# An antibody Fv against the helical face of HypA

The surface this Fv covers on HypA, a hydrogenase maturation factor from Eubacteriales, is formed mainly by two helices and the loops that follow them. It is a largely hydrophobic patch with a polar, partly charged rim.

Target sequence: MHEISVVYDAIRIASENGQKNNIKSINKIFMRIGEFSCINEKSLNFAFDLLKKDTICEDASIIVETIKAKSLCNYCNEEFFIDYTNKICPKCKRHSSNIIGGHEILVWKIEGE

Starting Fv: VH: QVQLVQSGAEVKKPGASVKVSCKASGYTSTGRFINWMRQAPGQGLEWMGWILPGFGETTYADKFQGRVTFTLDTSISTAYMELSRLRSDDTAVYYCARLYLGVYWTPILDIWGQGTLVTVSS VL: DVVMTQSPLSLPVTLGQPASISCRSSQSSSQSDGGITLHWYLQKPGQSPQLLIYENSNRFSGVPDRFSGSGSGTDFTLKISRVEAEDVGVYYCMQSRDLLKTFGQGTKLEIK

In silico complex, binder last:
């Protein structure tokens, strides 16, 4: 399952940073997750709750920021938001395949003490 | 006390299947990977893959892909390994072991089952 | 895939003398996570494997201090300062990058 691998890596990253910074307990793991990443947030949280036990992250929560998918129109040089059903540049009405955002899966902040 | 207890020895003919059980006790098995290994007579340990209780997610080593299936019965904290289309070179002791992650992410196989001898003979 | 190569495969030792077992990885065990994923197991005759050393140098609970591990990169060593009769068995190194596991071939330690 994709979510298990993502959670496994998130806990590893948080634990590494916690150890380096002498953090004894992680409270929050902040993630940016793109709309096109194929991550189900409920499944992500379920996997996290299963895997965090007896780790530095045992009492932590994942805070997800969803990143909207974006394309850059090569003709108009305009950025615009897209989804799976509509990738049409709003200015020139051409189909855009130059996706510049929406596939993110990253830990960008941890909080702990 | 934390332990993994496996089912008893089995004798099988080539072409058959075998299902080995691994019952967890003394700890909460949900969220703890169960790894499967085997050891042919006079040979070393060989990793077969894992299953995650709670999710049912599995990973199989390439060598066993298509012949091995891991399953769970969470109501009795028991994991199963089924190996199909047995050959004489599948004769081995099969082990389950728990993956413990530790406070700072130290993944180790800390508790092992006692092993299950599977003999495949014509 | 990672290949783990142990040396020697057979190690006859005189009681009370030191022993050394080498383990080499086909890929570096160095990682950005700060942890070493190399571990040592002992399988005594007729028993299942038992954890001996984790993360290269940490003794598991109940392991005597005559056992020590060292090394880095691709080369790791398990040392026994004074071999005792109870140390007979097969020693395995294991690497565990991510969730995938690879064992060495094993080193059979015997008393001469």
């Amino acid at each position: 399952m994709h979510e298990i691998s993502v959670v496994y890596d998130a806990i590893r990253i948080a634990s590494e940073n916690g150890q380096k910074n002498n953090i004894k307990s992680i409270n929050k793991i902040f993630m940016r997750i793109g709309e096109f990443s194929c991550i189900n947030e409920k499944s992500l949280n379920f996997a996290f709750d299963l895997l965090k036990k007896d780790t530095i992250c045992e009492d932590a929560s994942i805070i997800v920021e969803t990143i909207k998918a974006k394309s850059l129109c090569n003709y108009c040089n305009e950025e615009f938001f897209i989804d799976y059903t509509n990738k049409i540049c709003p200015k020139c009405k051409r189909h855009s395949s130059n996706i510049i955002g929406g596939h993110e899966i990253l830990v960008w902040k941890i909080e702990g003490e | 006390q934390v332990q993994l207890v496996q089912s008893g020895a089995e004798v099988k003919k080539p072409g058959a299947s075998v299902k080995v059980s691994c019952k967890a006790s003394g700890y909460t098995s949900t969220g703890r990977f169960i790894n499967w290994m085997r050891q042919a007579p006079g040979q070393g340990l060989e990793w077969m893959g894992w299953i995650l209780p709670g999710f049912g997610e599995t990973t199989y080593a390439d060598k066993f892909q298509g012949r091995v299936t891991f399953t769970l019965d969470t109501s009795i904290s028991t994991a199963y390994m089924e190996l199909s289309r047995l050959r004489s070179d599948d004769t081995a002791v099969y082990y389950c072991a728990r993956l413990y992650l530790g406070v700072y992410w130290t993944p180790i196989l800390d508790i092992w089952g006692q092993g299950t001898l599977v003999t495949v003979s014509s | 895939d990672v290949v783990m190569t142990q040396s020697p495969l057979s190690l006859p030792v005189t009681l009370g003398q030191p022993a050394s077992i080498s383990c080499r990885s086909s890929q570096s065990s160095s990682q950005s996570d700060g942890g070493i994923t190399l571990h040592w197991y002992l399988q005594k005759p007729g028993q299942s494997p038992q954890l001996l050393i984790y993360e290269n140098s940490n003794r598991f609970s109940g392991v005597p201090d005559r056992f020590s591990g060292s090394g880095s990169g691709t080369d790791f060593t398990l040392k026994i300062s004074r071999v005792e009769a109870e140390d007979v068995g097969v020693y395995y190194c294991m690497q565990s990058r991510d969730l995938l596991k690879t064992f060495g071939q094993g080193t059979k330690l015997e008393i001469k």

Every structure and outcome here is computed, and none is measured. Binder residues are marked HC (heavy chain) or LC (light chain), and unmarked residues belong to HypA. Numbering runs sequentially along each chain.

At the start, CDR-H2 lies over the target's Ile4, Phe46, Ala47, Leu50 and Leu51, while CDR-H3 spans from Tyr8 to Ile56. The light chain sits alongside the first helix. Each candidate is built from the incumbent, the best design so far, and compared with it.

## 1. HC Ser29Phe and HC Val103Arg

HC Ser29, in CDR-H1, has no consistent contact with HypA. HC Val103, in CDR-H3, rests against Ile56, and their backbones share a hydrogen bond.

The candidate comes out ahead in the prediction and becomes the incumbent. HC Arg103 keeps both interactions, lies against Thr55 and hydrogen-bonds to the Lys24 backbone. HC Phe29 stays out of the interface, so the likelier contributor is the arginine, whose long side chain can both pack and reach an exposed carbonyl.

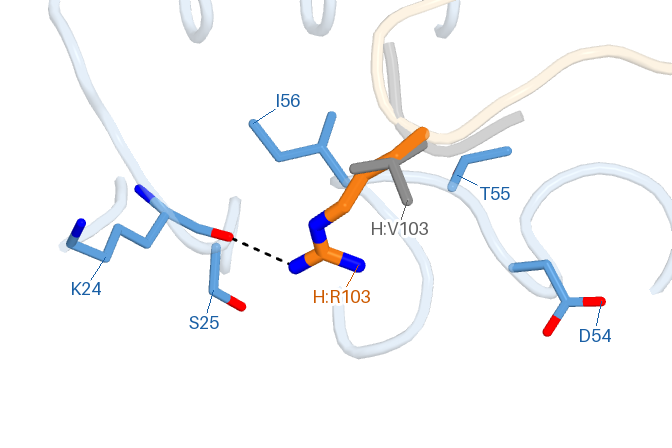
HC Val103Arg, with the old side chain gray, the new one orange, and target residues including Lys24, Thr55 and Ile56 blue. In every panel, a dashed line is a polar contact in that particular model; the text goes by what most predictions agree on, which may be fewer bonds.

## 2. HC Gly54Leu and LC Asp98Val

HC Gly54, in CDR-H2, grazes Phe46 and Leu50. LC Asp98, in CDR-L3, sits near the similarly charged Asp9.

This pair comes out far behind in the prediction, with no reliable placement of the Fv. There are no new contacts to read, but CDR-H2 may need glycine's flexibility, or either new side chain may lack room.

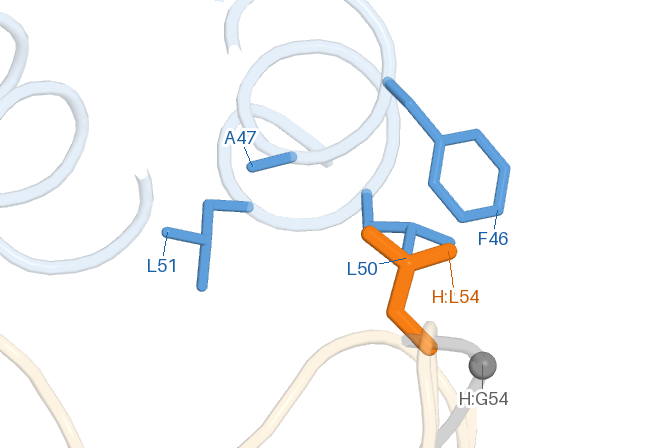
HC Gly54Leu overlaid on the incumbent's pose, beside target Phe46 and Leu50.

## 3. HC Trp50Val and HC Trp105Ser

HC Trp50, in CDR-H2, only brushes Met1 and Ile4, whereas HC Trp105, in CDR-H3, lies across Tyr8, Ile11 and Arg12.

The prediction puts the candidate far behind and leaves its pose uncertain. Removing two large rings probably strips away too much packing surface, although the share of each cannot be separated.

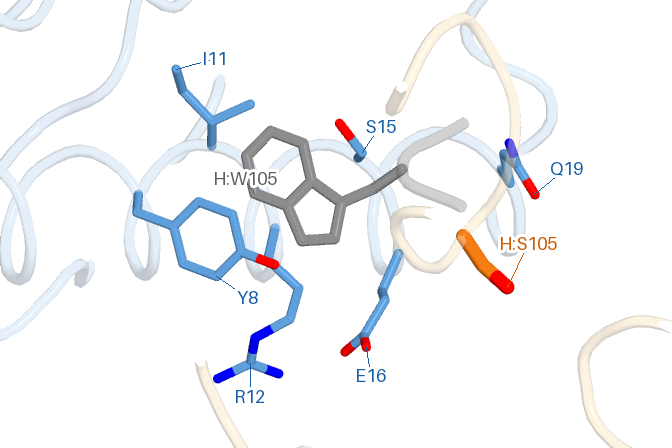
HC Trp105Ser with target Tyr8, Ile11 and Arg12.

## 4. HC Gly31Asn and HC Trp105Phe

HC Gly31, in CDR-H1, skims Leu50 and Leu51. HC Trp105 covers Tyr8, Ile11 and Arg12.

Here the candidate comes out ahead in the prediction, and both replacements carry forward. HC Phe105 meets the same residues, suggesting that a smaller aromatic ring is enough for this stretch of helix. HC Asn31 now leans on Lys53, while neighbouring HC Arg32 trades its salt bridge with Asp54 for a hydrogen bond to the Leu51 backbone. Either replacement could supply the gain.

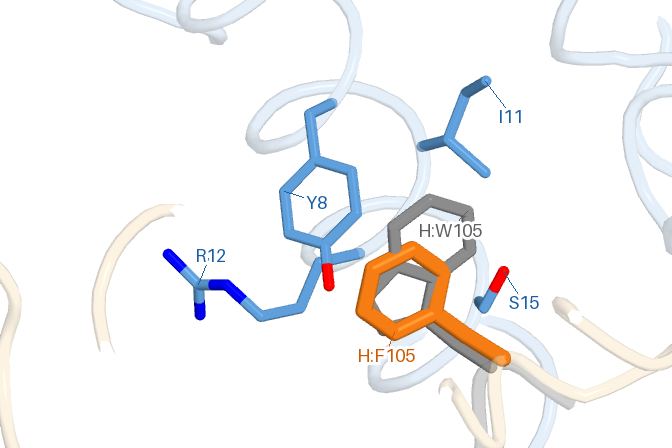
HC Trp105Phe with target Tyr8, Ile11, Arg12 and Ser15.

## 5. HC Tyr104Gln and LC Leu99Met

HC Tyr104, in CDR-H3, sits against Gln19 and Ile56. LC Leu99, in CDR-L3, touches Tyr8.

The result falls far behind in the prediction, without a dependable model of the complex. Both new side chains are more flexible than the old ones, and glutamine lacks a broad flat face to lay on Ile56, so poorer packing is a plausible cause.

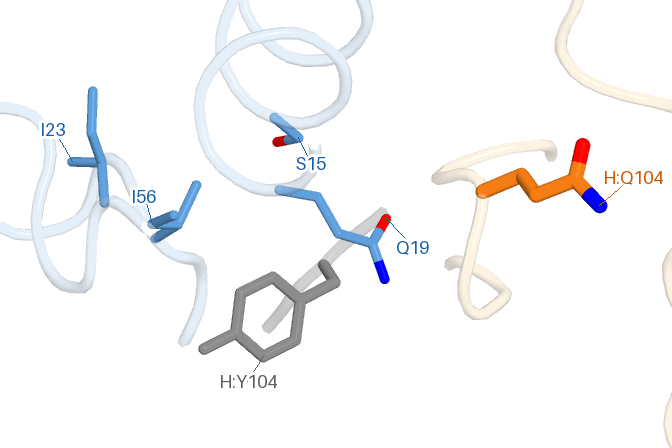
HC Tyr104Gln superposed on the incumbent's pose, near target Gln19 and Ile56.

## 6. HC Arg103Gln and HC Tyr104Arg

In the incumbent, HC Arg103 lies along Thr55 and Ile56 and hydrogen-bonds to their backbones and that of Lys24. HC Tyr104 covers Gln19 and Ile56.

This candidate also lands far behind in the prediction. HC Gln103 still holds Thr55 and Ile56 and bonds to Gln19 through its backbone, but loses Lys24. HC Arg104 scarcely reaches Gln19 and leaves Ile56, while LC Asp33 ends up near the like charge of Glu16. The shorter reach at HC 103 and the missing ring at HC 104 may both matter.

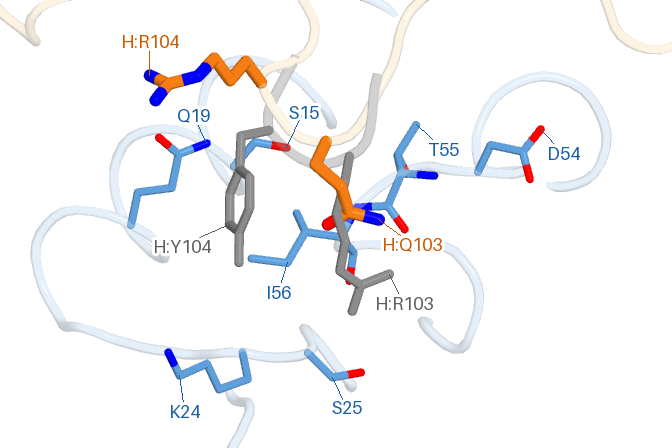
HC Arg103Gln and HC Tyr104Arg among target Gln19, Lys24, Thr55 and Ile56.

## 7. HC Gly102Leu and HC Pro107Gly

Both CDR-H3 residues make only glancing contact, HC Gly102 with Asp54 and Thr55, and HC Pro107 with Tyr8.

In the prediction the pair comes out far behind, and no trustworthy pose emerges. Glycine permits unusual backbone angles and proline restricts them, so these residues may shape the loop that presents the side chains between them.

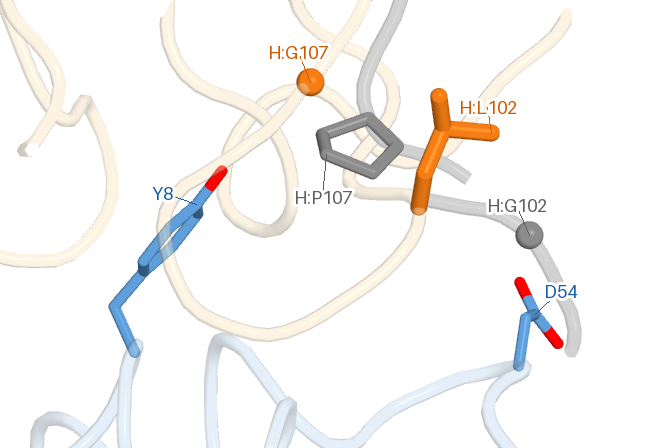
HC Gly102Leu and HC Pro107Gly overlaid on the incumbent's pose, with target Tyr8 and Asp54.

## 8. HC Arg32Phe and HC Arg103Asn

HC Arg32, in CDR-H1, hydrogen-bonds to the target backbone at Leu51 and Lys53. HC Arg103 does so at Lys24, Thr55 and Ile56.

Without these arginines the Fv comes out far behind in the prediction and cannot be placed with confidence. Phenylalanine has no side-chain donor and asparagine is short, so the hold on the target's exposed backbone probably suffers.

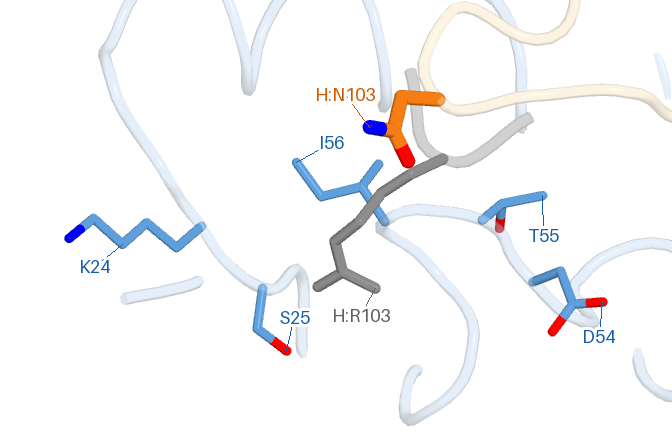
HC Arg103Asn with target Lys24, Thr55 and Ile56.

## 9. HC Gly102Leu and HC Arg103Gly

HC Gly102 passes lightly over Asp54 and Thr55, next to the bonds that HC Arg103 makes with Lys24, Thr55 and Ile56.

The prediction leaves this candidate far behind. Neither new residue keeps a steady contact, and HC Arg32 swaps its Leu51 bond for the Asp54 salt bridge. This part of CDR-H3 appears to lift away, whether through the added bulk or the lost arginine.

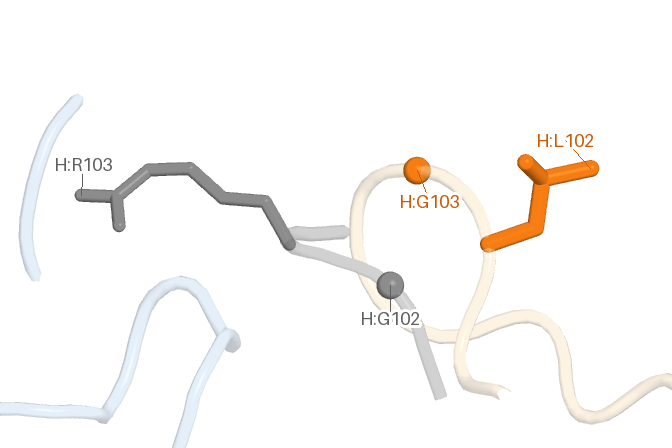
HC Arg103Gly and HC Gly102Leu, with the incumbent laid onto the candidate's pose.

## 10. HC Phe55Trp and HC Glu57Phe

In CDR-H2, HC Phe55 covers Ile4, Ser43, Phe46, Ala47 and Leu50, and HC Glu57 rests on Ile4.

The bulkier pair comes out far behind in the prediction. HC Trp55 loses Leu50 but keeps the rest, HC Phe57 touches Met1 and Ile4, and HC Arg32 again exchanges Leu51 for Asp54. These modest changes do not explain so large a drop, though crowding is possible.

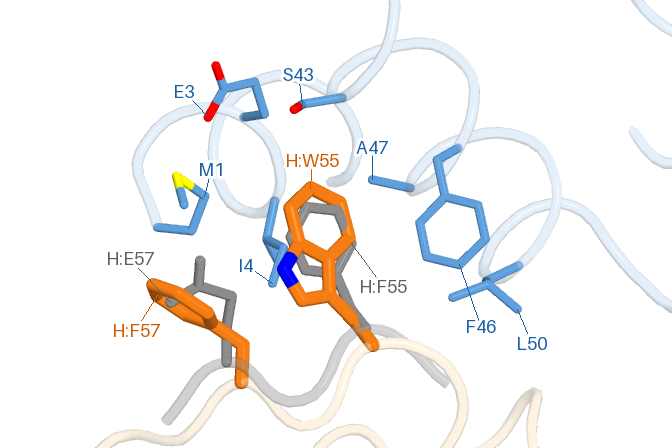
HC Phe55Trp and HC Glu57Phe near target Met1, Ile4, Phe46 and Leu50.

## 11. HC Phe55Ile and LC Asp98Gly

HC Phe55 occupies the hydrophobic patch around Ile4 and Phe46, and LC Asp98 is close to Asp9.

The candidate comes out ahead in the prediction and takes over as incumbent. HC Ile55 keeps the nonpolar contacts, giving up only Ser43. LC Gly98 just brushes Tyr8, on which HC Leu99 of CDR-H3 now settles, and HC Asn31 loses its packing with Lys53. Isoleucine may fit more easily, and glycine may relieve charge repulsion without adding bulk, but neither effect is isolated.

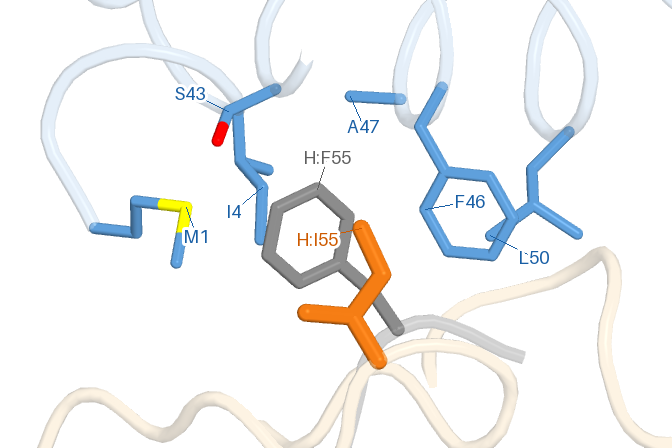
HC Phe55Ile with target Ile4, Phe46, Ala47 and Leu50.

## 12. HC Leu52Ile and HC Tyr104Phe

HC Leu52, in CDR-H2, nestles against Ile4 and Leu51. HC Tyr104 lies on Gln19 and Ile56.

Conservative as they look, the replacements come out far behind in the prediction. HC Phe104 preserves its contacts, but HC Ile52 only grazes Ile4 and Leu50, and both HC Phe33 and HC Leu99 lose Tyr8. That points to HC 52, where branching nearer the backbone may disturb the surrounding packing.

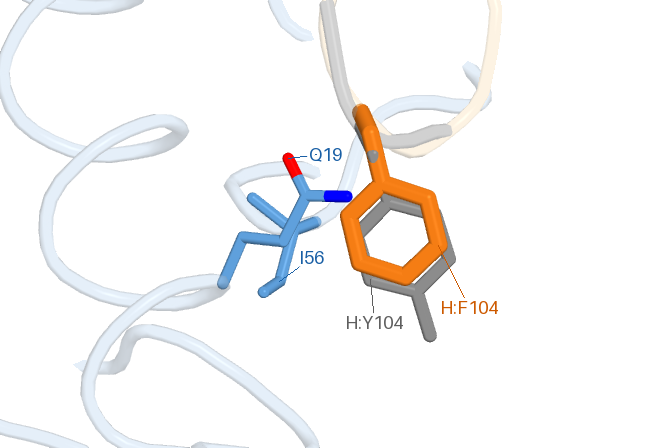
HC Tyr104Phe with target Gln19 and Ile56.

## 13. HC Phe33Tyr and HC Trp50Ile

HC Phe33, in CDR-H1, contacts Ile4, Tyr8 and Leu51. In this incumbent HC Trp50 also presses on Ile4.

The candidate trails far behind in the prediction. HC Tyr33 keeps Tyr8 and Leu51 but loses Ile4, and HC Ile50 makes no lasting contact. HC Leu99 also lets go of Tyr8, and HC Arg103 of Thr55. Poorer cover of Ile4 is a likely cause, and either replacement could be responsible.

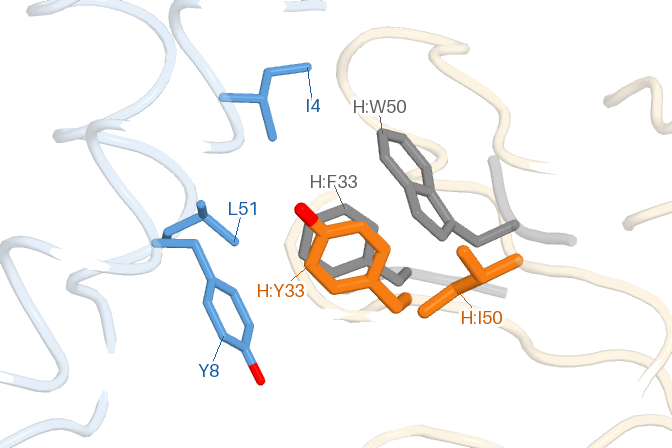
HC Phe33Tyr and HC Trp50Ile with target Ile4, Tyr8 and Leu51.

## 14. HC Ile55Thr and HC Tyr104Phe

HC Ile55 touches Ile4, Phe46, Ala47 and Leu50, while HC Tyr104 meets Gln19 and Ile56.

The two designs come out about level in the prediction, so the incumbent stays. HC Thr55 retains Ile4 and Phe46, and HC Phe104 has the same partners as the tyrosine. Unless opposing effects cancel, the tyrosine hydroxyl is dispensable and HC 55 tolerates a smaller side chain.

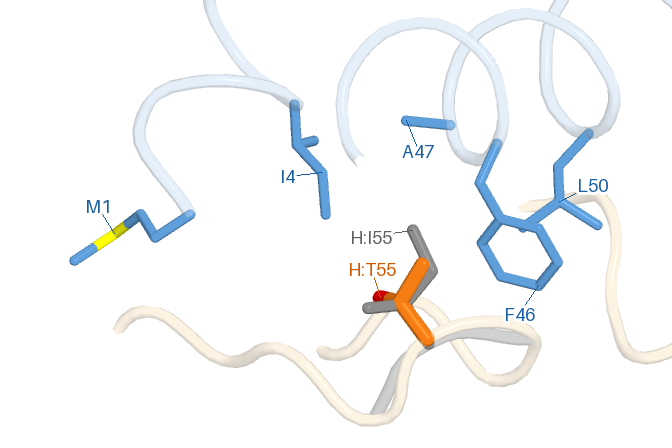
HC Ile55Thr with target Ile4, Phe46, Ala47 and Leu50.

## 15. HC Leu99Gly and LC Gly98Arg

Both residues border Tyr8, HC Leu99 closely and LC Gly98 only marginally.

The prediction places the pair far behind and offers no convincing pose. Arginine might in principle pair with Asp9, but any such benefit is apparently outweighed by its bulk, the loss of the leucine, or both.

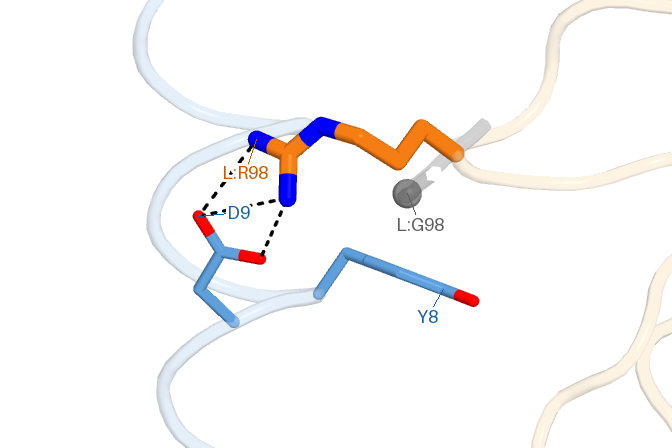
LC Gly98Arg with target Tyr8 and Asp9.

## 16. HC Tyr104Phe and HC Pro107Asn

HC Tyr104 rests on Gln19 and Ile56, and in this incumbent HC Pro107 sits against Tyr8.

This candidate comes out behind in the prediction. HC Phe104 again keeps its partners. HC Asn107 hydrogen-bonds to Tyr8, but HC Phe33 and HC Leu99 no longer pack against that ring, and HC Arg103 loses its bond to Thr55. Since HC Tyr104Phe appears tolerated in candidate 14, losing the proline is the likelier cause.

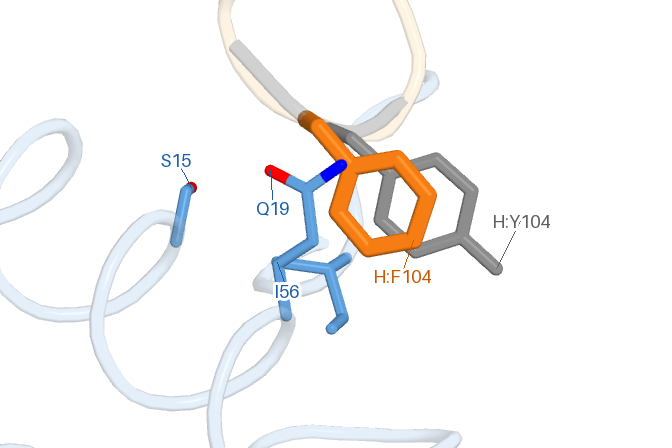
HC Tyr104Phe with target Ser15, Gln19 and Ile56.

## The leading design and what HypA asks of a binder

Candidate 11 is the best overall, far ahead of the start in the prediction and with a confidently modelled interface. It carries HC Ser29Phe, HC Gly31Asn, HC Phe55Ile, HC Val103Arg, HC Trp105Phe and LC Asp98Gly.

Its sequence: VH: QVQLVQSGAEVKKPGASVKVSCKASGYTFTNRFINWMRQAPGQGLEWMGWILPGIGETTYADKFQGRVTFTLDTSISTAYMELSRLRSDDTAVYYCARLYLGRYFTPILDIWGQGTLVTVSS VL: DVVMTQSPLSLPVTLGQPASISCRSSQSSSQSDGGITLHWYLQKPGQSPQLLIYENSNRFSGVPDRFSGSGSGTDFTLKISRVEAEDVGVYYCMQSRGLLKTFGQGTKLEIK

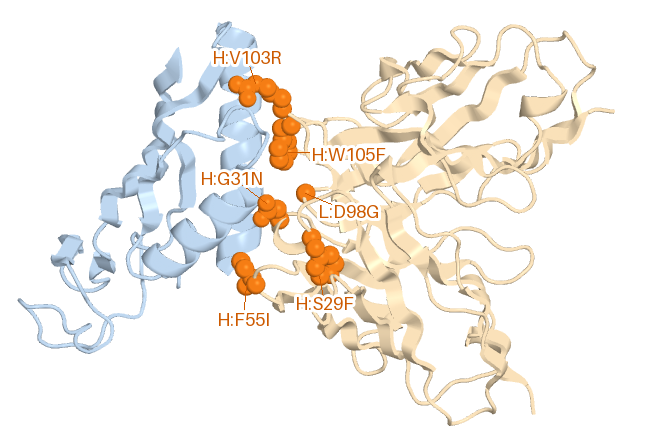
The whole complex, with HypA pale blue, the Fv pale orange and the side chains that differ from the start as orange spheres.

Because the replacements come in pairs, preferences at single positions are inferences. At the hydrophobic centre, the predictions favor closely fitted cover of Ile4 and Leu51, supplied jointly by HC Phe33, HC Trp50 and HC Leu52, with a compact side chain such as isoleucine at HC 55. They also favor enclosing Tyr8 with HC Phe33, HC Leu99, HC Pro107, LC Leu99 and an aromatic ring at HC 105.

At the rim, they favor long hydrogen-bond donors, HC Arg32 and HC Arg103, directed at the target's backbone, and tyrosine or phenylalanine at HC 104 over Gln19 and Ile56. Glycine seems best kept at HC 54, HC 102 and LC 98.

On the same evidence, the things to avoid are bulk at those glycines, extra large rings in CDR-H2, an acid beside Asp9, loss of the CDR-H3 aromatics, and trading the packing around Tyr8 for a hydrogen bond.